Target, a bacterial rhodanese domain-containing protein: MGLKELFSPIPNISAADAKKYAEEHHEGDFVLLDVRQPMEYRHSHIPGAKLIPLPELFERVNELDLKKPVLVY

Starting nanobody, numbered sequentially along the chain: QVKLEESGGGSVQTGGSLRLTCAASGRTSGISMMGWFRQAPGKEREFVSGIDRMGNILGYADSVKGRFTISRDNAKNTVDLQMNSLKPEDTAIYYCAAIVLLGLGRLVLLSLYWGQGTQVTVSS

Modelled complex:
């Protein structure tokens, strides 16, 4: 395990890809997690997405239903 | 896929110091965030501090701010919590946690891993 593994970029999907996934799956079968800033969320977001800005995610992780797939955009 | 092992817990008197270490092993390449939570008897597990893959500190609980310092040692794949000026209220089981983000094609999935916990006891 090298140093680079701890600094690997955080993957994410585009809002368009997340929206397509949400349109193709039943509401309630996944958690859609918006990690953008609050202003971006208020401007527009995918219906049903939960907002946790990325800097707050670790502290607020217990707000997520981790028994479901969590999709991050 | 990721194993977290805590060390450094124990008993100290009020005003003392301890240093907790969390060592990550296994498939650590996807770890985006690591840090510490604690659970006192009869209370819910609470956030203590976190640090991301770039070394940015993700915050401190108000109750520990100014007394606890989180840091990382990239050569050892460890995250440490230096706990100074300990109080009886800091008595808890301290848990290391890690958030892993995994890319699967066009999807990103989030996983959460926990260590077994290490007891910290601060006597009056």
């Amino acid at each position: 395990m090298g140093l680079k593994e701890l600094f690997s970029p955080i993957p994410n999907i585009s809002a368009a890809d997340a929206k397509k996934y949400a349109e193709e799956h039943h509401e309630g079968d996944f958690v859609l997690l918006d990690v953008r800033q609050p202003m971006e969320y208020r401007h527009s977001h995918i219906p049903g997405a939960k907002l946790i800005p990325l800097p707050e995610l670790f502290e607020r992780v217990n707000e997520l239903d981790l028994k479901k797939p969590v999709l991050v955009y | 896929q990721v194993k977290l092992e805590e060390s450094g817990g124990g008993s100290v008197q009020t005003g003392g110091s301890l240093r907790l270490t969390c060592a990550a092993s296994g498939r650590t390449s996807g770890i985006s965030m690591m840090g510490w939570f604690r659970q006192a008897p009869g209370k819910e597990r609470e956030f203590v501090s976190g640090i991301d893959r770039m070394g940015n500190i993700l915050g401190y609980a108000d109750s520990v701010k100014g007394r606890f310092t989180i840091s990382r040692d990239n050569a050892k794949n460890t995250v440490d919590l230096q706990m100074n000026s300990l109080k009886p209220e800091d008595t808890a089981i301290y848990y290391c946690a890690a958030i892993v983000l995994l890319g699967l094609g066009r999807l990103v999935l989030l996983s959460l891993y926990w260590g077994q916990g290490t007891q910290v006891t601060v006597s009056s």

Every structure and every binding outcome described here is computed by a structure prediction model; none has been measured in an assay.

## Arginine 106 and valine 108

What happens when the third CDR loop (CDR3) takes two mutations at once, arginine 106 to glycine and valine 108 to proline? In the starting design, Arg106 forms a salt bridge with the target's Asp17. Val108 lies against the target's Asn12, Ile13 and Val72, and its backbone hydrogen-bonds with Val72.

The predicted effect is close to neutral, so the starting design stays the running best. Gly106 keeps only a faint contact with the target's Ile13. Pro108 still meets Ile13 and Val72, adds Pro11 and retains the backbone hydrogen bond. Keeping that nonpolar contact may offset the lost charge pair, though the two mutations are not separated.

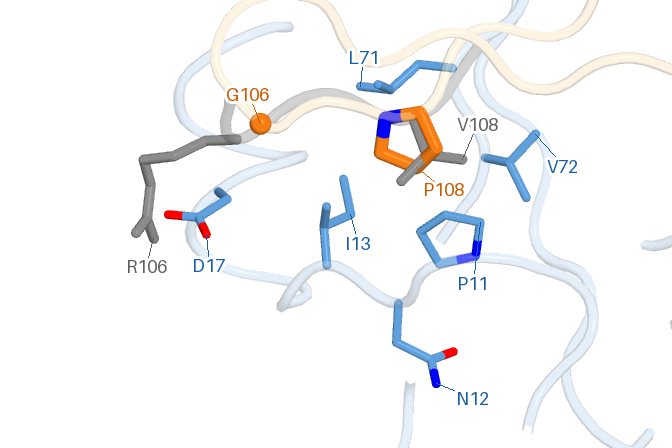
Arginine 106 to glycine and valine 108 to proline, with the old side chains in gray, the new ones in orange and the target's Pro11, Asn12, Ile13, Asp17, Leu71 and Val72 in blue. These views use one predicted model apiece and draw its polar contacts as dashes; a bond that most other predictions lack is treated as absent in the text.

## Arginine 53

Does the second CDR loop (CDR2) need its arginine? Arg53 lightly grazes the target's Leu6, Phe7, Ser8 and Pro9, and the mutation is arginine 53 to leucine.

Predicted affinity hardly moves, and the running best is unchanged. Leu53 retains only a slight contact with the target's Ser8. The arginine's contacts are weak in this pose, so there is probably little to lose.

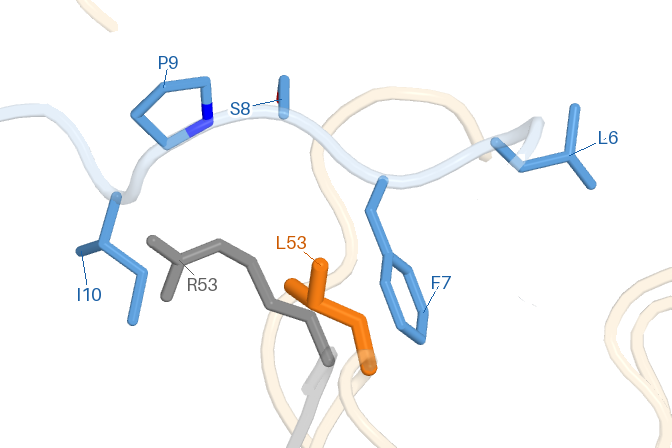
Arginine 53 to leucine, shown with the target's Leu6, Phe7, Ser8, Pro9 and Ile10.

## Threonine 28, alanine 97 and isoleucine 99

Can acidic residues sit near the target's Phe58? This variant combines threonine 28 to serine in the first CDR loop (CDR1) with alanine 97 to glutamate and isoleucine 99 to aspartate in CDR3. Thr28 has no lasting contact with the target, Ala97 rests on Phe58, and Ile99 covers the target's Leu57, Phe58 and Val61.

The three together are predicted to destabilize the complex strongly, and none is kept. The model no longer places the binder reliably, so new contacts cannot be read. A likely reason is that negative charge suits this nonpolar patch badly, but the variant does not show which mutation does the harm.

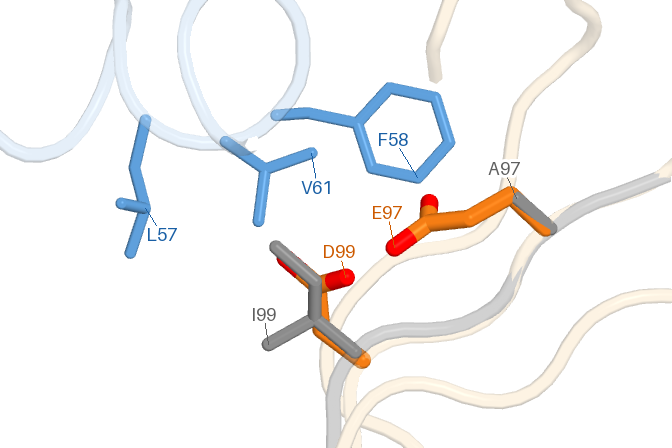
Alanine 97 to glutamate and isoleucine 99 to aspartate, with the variant laid onto the earlier design's pose beside the target's Leu57, Phe58 and Val61.

## Methionine 54

How much does a CDR2 side chain matter when it makes no steady contact? Met54 is such a residue, and the mutation is methionine 54 to asparagine.

There is no real change in predicted affinity, and Met54 remains in the running best. Asn54 makes no steady contact either, although the predicted pose shifts. A swap from nonpolar to polar probably matters little where the side chain is not engaged.

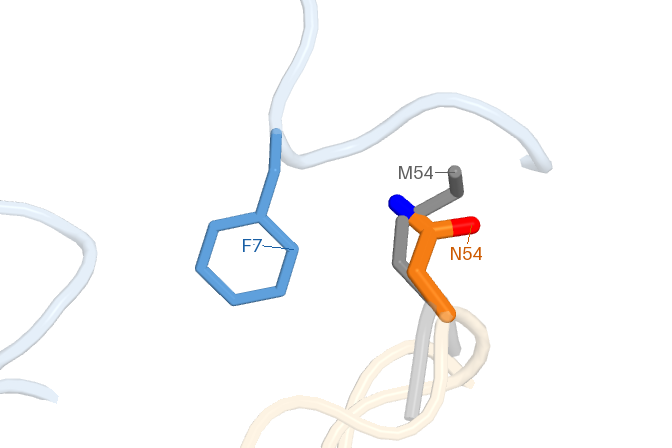
Methionine 54 to asparagine, with the old binder laid onto the new pose near the target's Phe7.

## Glycine 26 and glycine 50

Is there room for large aromatic rings in place of two glycines? The mutations are glycine 26 to tyrosine in CDR1 and glycine 50 to tryptophan in CDR2. Gly26 does not touch the target steadily, while Gly50 just reaches its Phe58.

The predicted effect is negative, and both glycines stay. The variant's pose is too uncertain to list new contacts. Bulk is the natural suspect, particularly at position 50 beside Phe58, but the pair leaves the blame undivided.

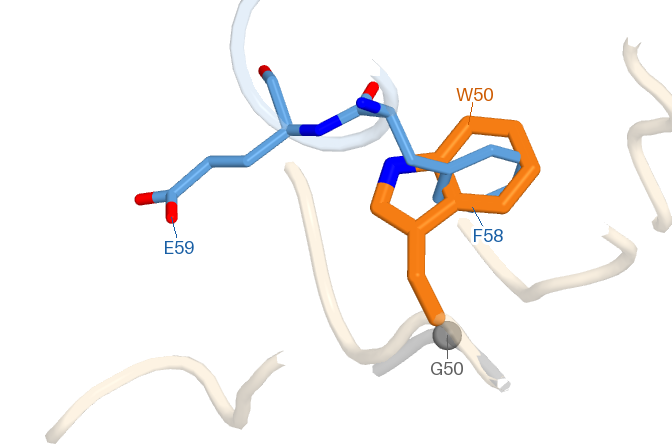
Glycine 50 to tryptophan, with the variant laid onto the earlier design's pose beside the target's Phe58 and Glu59.

## Methionine 34, glycine 50 and valine 108

Does tryptophan 50 fare differently in other company? Here glycine 50 to tryptophan joins methionine 34 to phenylalanine in CDR1 and valine 108 to methionine in CDR3. Met34 and Gly50 each make slight contact with the target's Phe58; Val108 has the nonpolar contacts and backbone hydrogen bond described earlier.

Predicted affinity falls, and the running best stands. Again the pose is not dependable enough to interpret. All three side chains grow, so crowding is a reasonable guess. Trp50 now appears in two losing variants, which makes it suspect without proving its role.

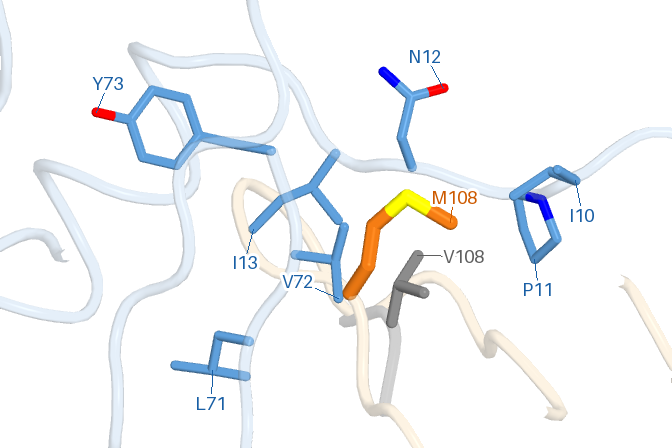
Valine 108 to methionine, with the variant laid onto the earlier design's pose and the target's Ile10, Pro11, Asn12, Ile13, Leu71, Val72 and Tyr73.

## Methionine 34 and glycine 35

What do gentler changes do at the end of CDR1? The mutations are methionine 34 to leucine and glycine 35 to alanine. Both original residues make only marginal contact with the target's Phe58.

This variant, too, is predicted to destabilize the complex, and it is set aside. No trustworthy pose shows what Leu34 and Ala35 do. The changes are small and the original contacts slight, so the contacts do not explain the loss.

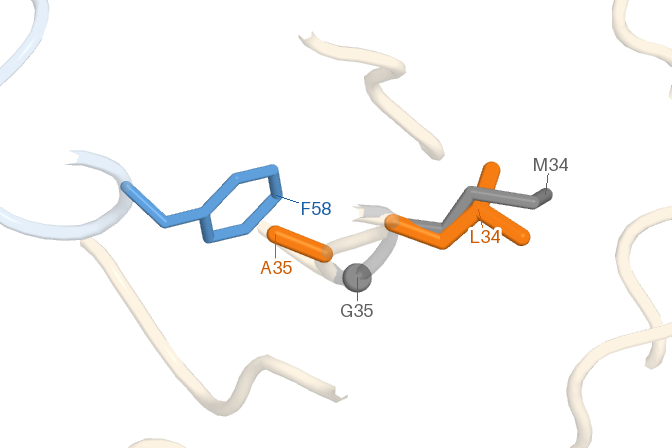
Methionine 34 to leucine and glycine 35 to alanine, with the variant laid onto the earlier design's pose beside the target's Phe58.

## Serine 32 and glycine 103

Can residues without steady contacts still influence the prediction? Ser32 in CDR1 and Gly103 in CDR3 both lack them. The mutations are serine 32 to asparagine and glycine 103 to asparagine.

The predicted effect is positive, and the variant becomes the running best, carrying both mutations forward. Asn32 still makes no steady contact, and Asn103 gains only a light touch on the target's Asn12. That is too little to account for the improvement, or to credit either mutation alone.

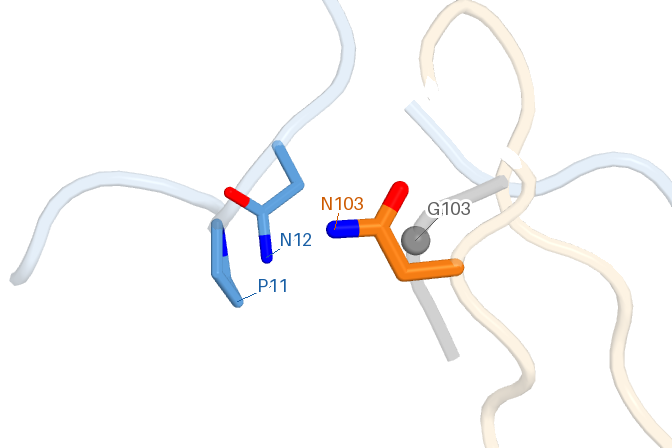
Glycine 103 to asparagine, shown with the target's Pro11 and Asn12.

## Asparagine 56

Would a positive charge help at a CDR2 position that is not engaged with the target? Asn56 has no steady contact, and the mutation is asparagine 56 to arginine.

Predicted affinity stays about level, so Asn56 is retained. The pose shifts, but Arg56 finds no steady partner. Charge alone seems to add little without a contact to use it.

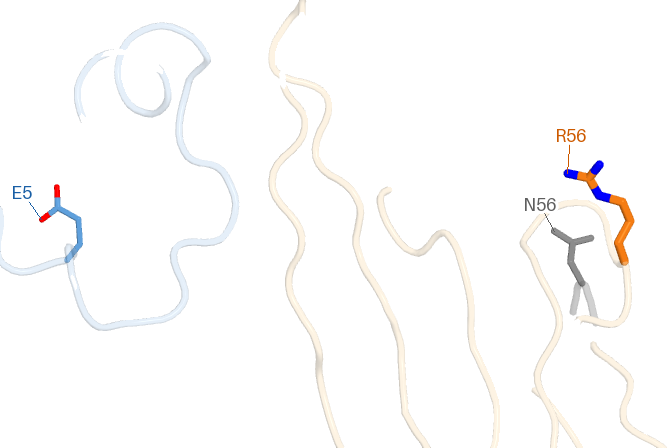
Asparagine 56 to arginine, shown with the target's Glu5.

## Methionine 33, leucine 107 and leucine 109

How does the complex respond when three nonpolar contact residues change together? The mutations are methionine 33 to alanine in CDR1, and leucine 107 to isoleucine and leucine 109 to serine in CDR3. Met33 covers the target's Leu54, Leu57 and Phe58, Leu107 meets its Tyr21 and Leu71, and Leu109 also rests on Leu71.

Predicted affinity drops sharply, and the running best keeps all three originals. The new pose is unreliable. Ala33 and Ser109 offer less nonpolar surface, which probably contributes, but the share of each mutation is unknown.

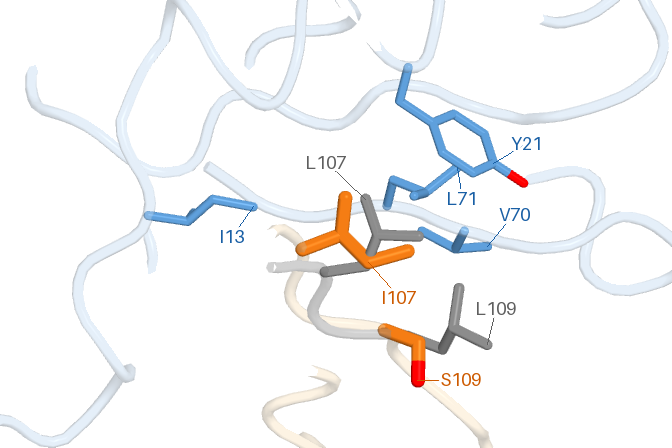
Leucine 107 to isoleucine and leucine 109 to serine, shown with the target's Ile13, Tyr21, Val70 and Leu71.

## Leucine 110

Can a CDR3 leucine give way to a larger aromatic ring? Leu110 touches the target's Leu57, Val70 and Val72, and its backbone hydrogen-bonds with Val70. The single mutation is leucine 110 to phenylalanine.

A strong destabilization is predicted, and Leu110 stays. The model gives no settled placement for Phe110. In this version of the loop, the extra size may simply not fit.

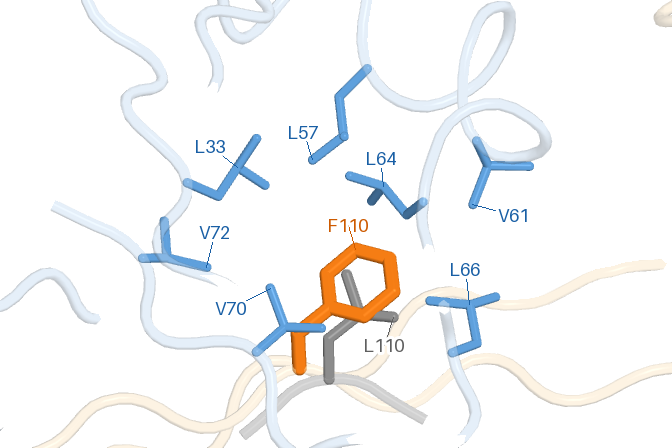
Leucine 110 to phenylalanine, shown with the target's Leu33, Leu57, Val61, Leu64, Leu66, Val70 and Val72.

## Leucine 58, leucine 101 and leucine 107

What if three leucines become more polar? The mutations are leucine 58 to tyrosine in CDR2, with leucine 101 to asparagine and leucine 107 to threonine in CDR3. Leu58 sits on the target's Phe58, Leu101 lightly meets its Val72, and Leu107 contacts its Tyr21 and Leu71.

The predicted effect is strongly negative, and nothing is carried forward. No new contacts can be assigned with confidence. Added polarity against largely nonpolar neighbors is a plausible cause, though the three positions are not tested apart.

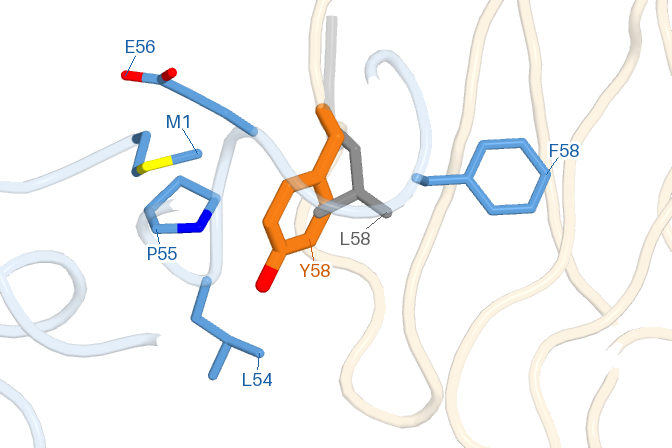
Leucine 58 to tyrosine, with the variant laid onto the earlier design's pose and the target's Met1, Leu54, Pro55, Glu56 and Phe58.

## Leucine 104

Does trimming a CDR3 side chain that makes no steady contact change anything? The mutation is leucine 104 to valine.

Predicted affinity rises, and this variant becomes the running best with Val104 in place. Val104 does not engage the target steadily either. Nearby, the binder's Leu107 gains contact with the target's Asp17, but that modest change does not clearly explain the result.

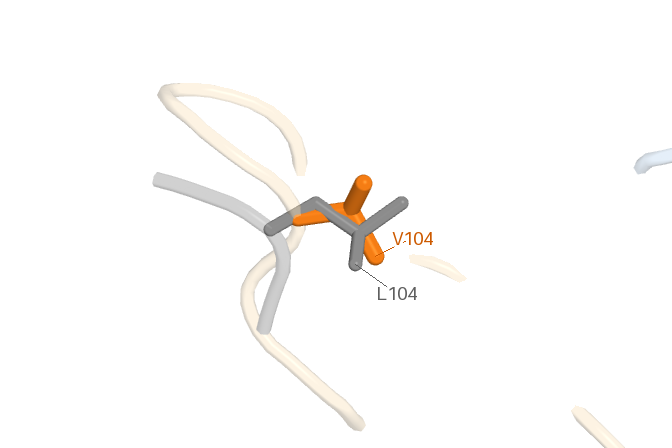
Leucine 104 to valine, with no target residue close enough to be drawn.

## Leucine 109

Can a polar side chain replace a leucine that rests on the target's Leu71? Here leucine 109 to glutamine is tried alone in CDR3.

The variant is predicted to destabilize the complex, so Leu109 remains. The Gln109 side chain hydrogen-bonds to the backbone of the target's Leu66, while the binder's Leu107 loses its contact with Asp17. In this setting, the new hydrogen bond may not repay the lost nonpolar contact.

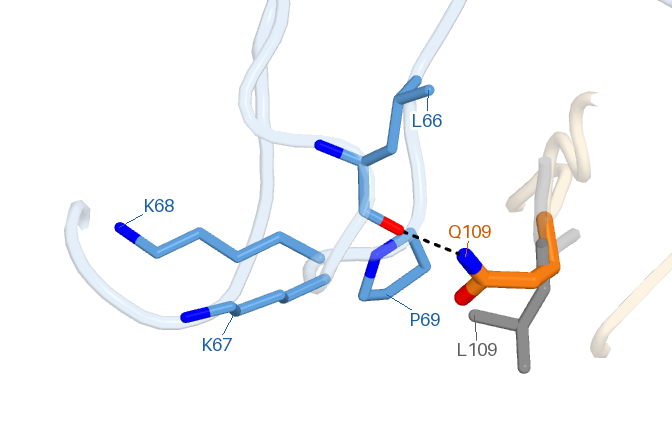
Leucine 109 to glutamine, with the old binder laid onto the new pose near the target's Leu66, Lys67, Lys68 and Pro69.

## Alanine 97, leucine 109 and leucine 110

How do glutamine 109 and phenylalanine 110 behave together, with an arginine added? The CDR3 mutations are alanine 97 to arginine, leucine 109 to glutamine and leucine 110 to phenylalanine. Ala97 rests on the target's Phe58, Leu109 on its Leu71, and Leu110 on its Leu57, Val70 and Val72.

Predicted affinity rises greatly, and all three mutations enter the running best. Arg97 stays against Phe58 and hydrogen-bonds to the target's Asn62. Phe110 reaches Leu57, Val61, Leu66 and Val70, while Gln109 makes only light contacts. Elsewhere, the binder's Arg53 side chain hydrogen-bonds to the backbone of Pro9, and Asn103 meets Pro11. Some contacts are lost, including Met33 with Leu54 and Ile99 with Leu57.

Arg97 plausibly helps by pairing nonpolar contact with a polar partner. Yet Gln109 and Phe110 each did poorly alone, so the gain belongs to the combination.

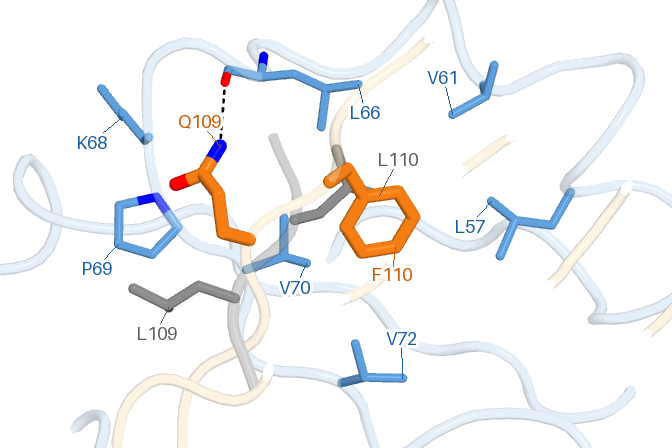
Leucine 109 to glutamine and leucine 110 to phenylalanine, shown with the target's Leu57, Val61, Leu66, Lys68, Pro69, Val70 and Val72.

## Phenylalanine 110

Is the aromatic ring at 110 needed in this new setting? The mutation is phenylalanine 110 to leucine, reversing one of the three latest changes. Phe110 touches the target's Leu57, Val61, Leu66 and Val70.

The predicted effect is negative, and Phe110 is kept. Leu110 reaches only Leu66 and Val70. The binder's Asp52 gains contact with Pro9, but Asn103 loses Pro11 and Val108 loses Val72. The larger ring probably covers more nonpolar surface here, a benefit that depends on the altered loop.

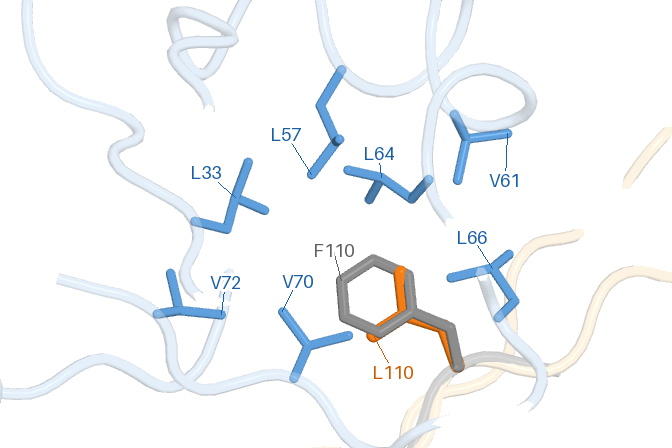
Phenylalanine 110 to leucine, shown with the target's Leu33, Leu57, Val61, Leu64, Leu66, Val70 and Val72.

## Valine 108

Would a much larger ring improve on Val108? In the running best, this CDR3 residue touches the target's Pro11 and Val72, and its backbone now hydrogen-bonds with Val70. The mutation is valine 108 to tryptophan.

Predicted affinity falls, and valine stays. The Trp108 side chain hydrogen-bonds to the backbone of Pro11, and the backbone bond with Val70 survives. However, contact with Val72 disappears, as do Arg53's hydrogen bond to Pro9, Asn103's contact with Pro11 and Phe110's with Leu57. The bulk of tryptophan may disturb its neighbors.

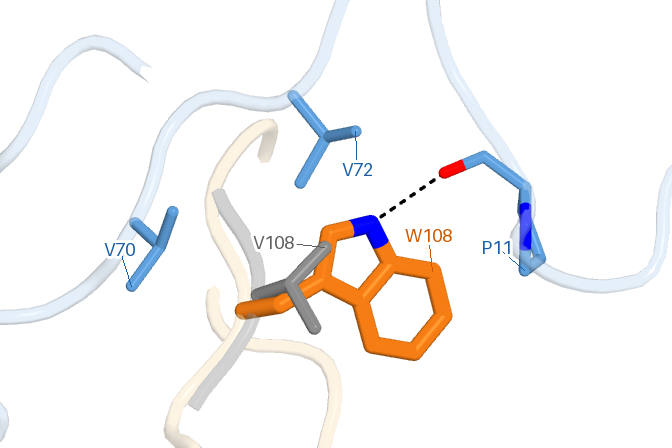
Valine 108 to tryptophan, shown with the target's Pro11, Val70 and Val72.

## The overall best

Which design leads overall? It is the variant that introduced Arg97, Gln109 and Phe110, which also carries Asn32, Asn103 and Val104. Its predicted affinity is far above that of the starting design.

Final design: QVKLEESGGGSVQTGGSLRLTCAASGRTSGINMMGWFRQAPGKEREFVSGIDRMGNILGYADSVKGRFTISRDNAKNTVDLQMNSLKPEDTAIYYCRAIVLLNVGRLVQFSLYWGQGTQVTVSS

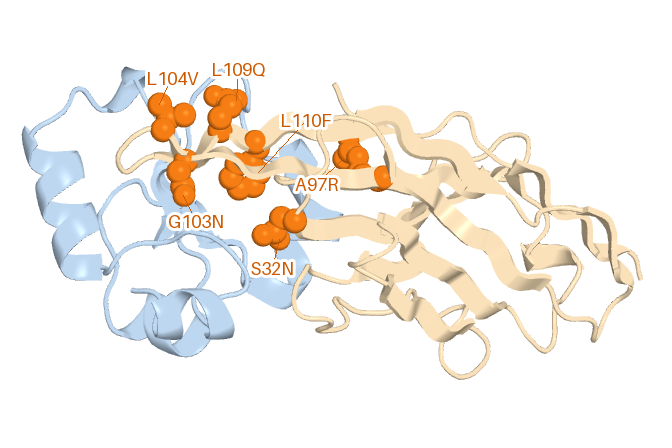
The whole final complex, with the target in pale blue, the binder in pale orange and the side chains that differ from the start as orange spheres.

## What does this target want from a binder?

The predictions favor a broad nonpolar surface around the target's Phe58. Binder residues Met33, Phe37, Phe47, Leu58 and Ile99 supply it, with Phe110 and Leu112 extending it toward Val61 and Leu66. Replacing Met33, Leu58 or Ile99 with smaller or more polar residues appears only in strongly losing combinations, so caution is sensible but individual blame is unproven.

CDR3 also needs a compact nonpolar residue at 108: valine works, proline is tolerated alongside Gly106, and tryptophan loses. Leu107 is best kept, since its replacements occur only in losing groups. Positions 109 and 110 depend on context: glutamine and phenylalanine lose singly but succeed together with Arg97.

Polar groups help most at the rim. Arg97 reaches Asn62, Arg106 pairs with Asp17, and Asn32 and Arg53 hydrogen-bond to the backbone near Ser8 and Pro9. Even so, early variants lacking Arg53 or Arg106 held level, so neither is shown to be essential.

What should be avoided? The predictions advise against acidic residues facing Phe58, and against casual changes at Met34, Gly35 and Gly50, where every variant tried loses.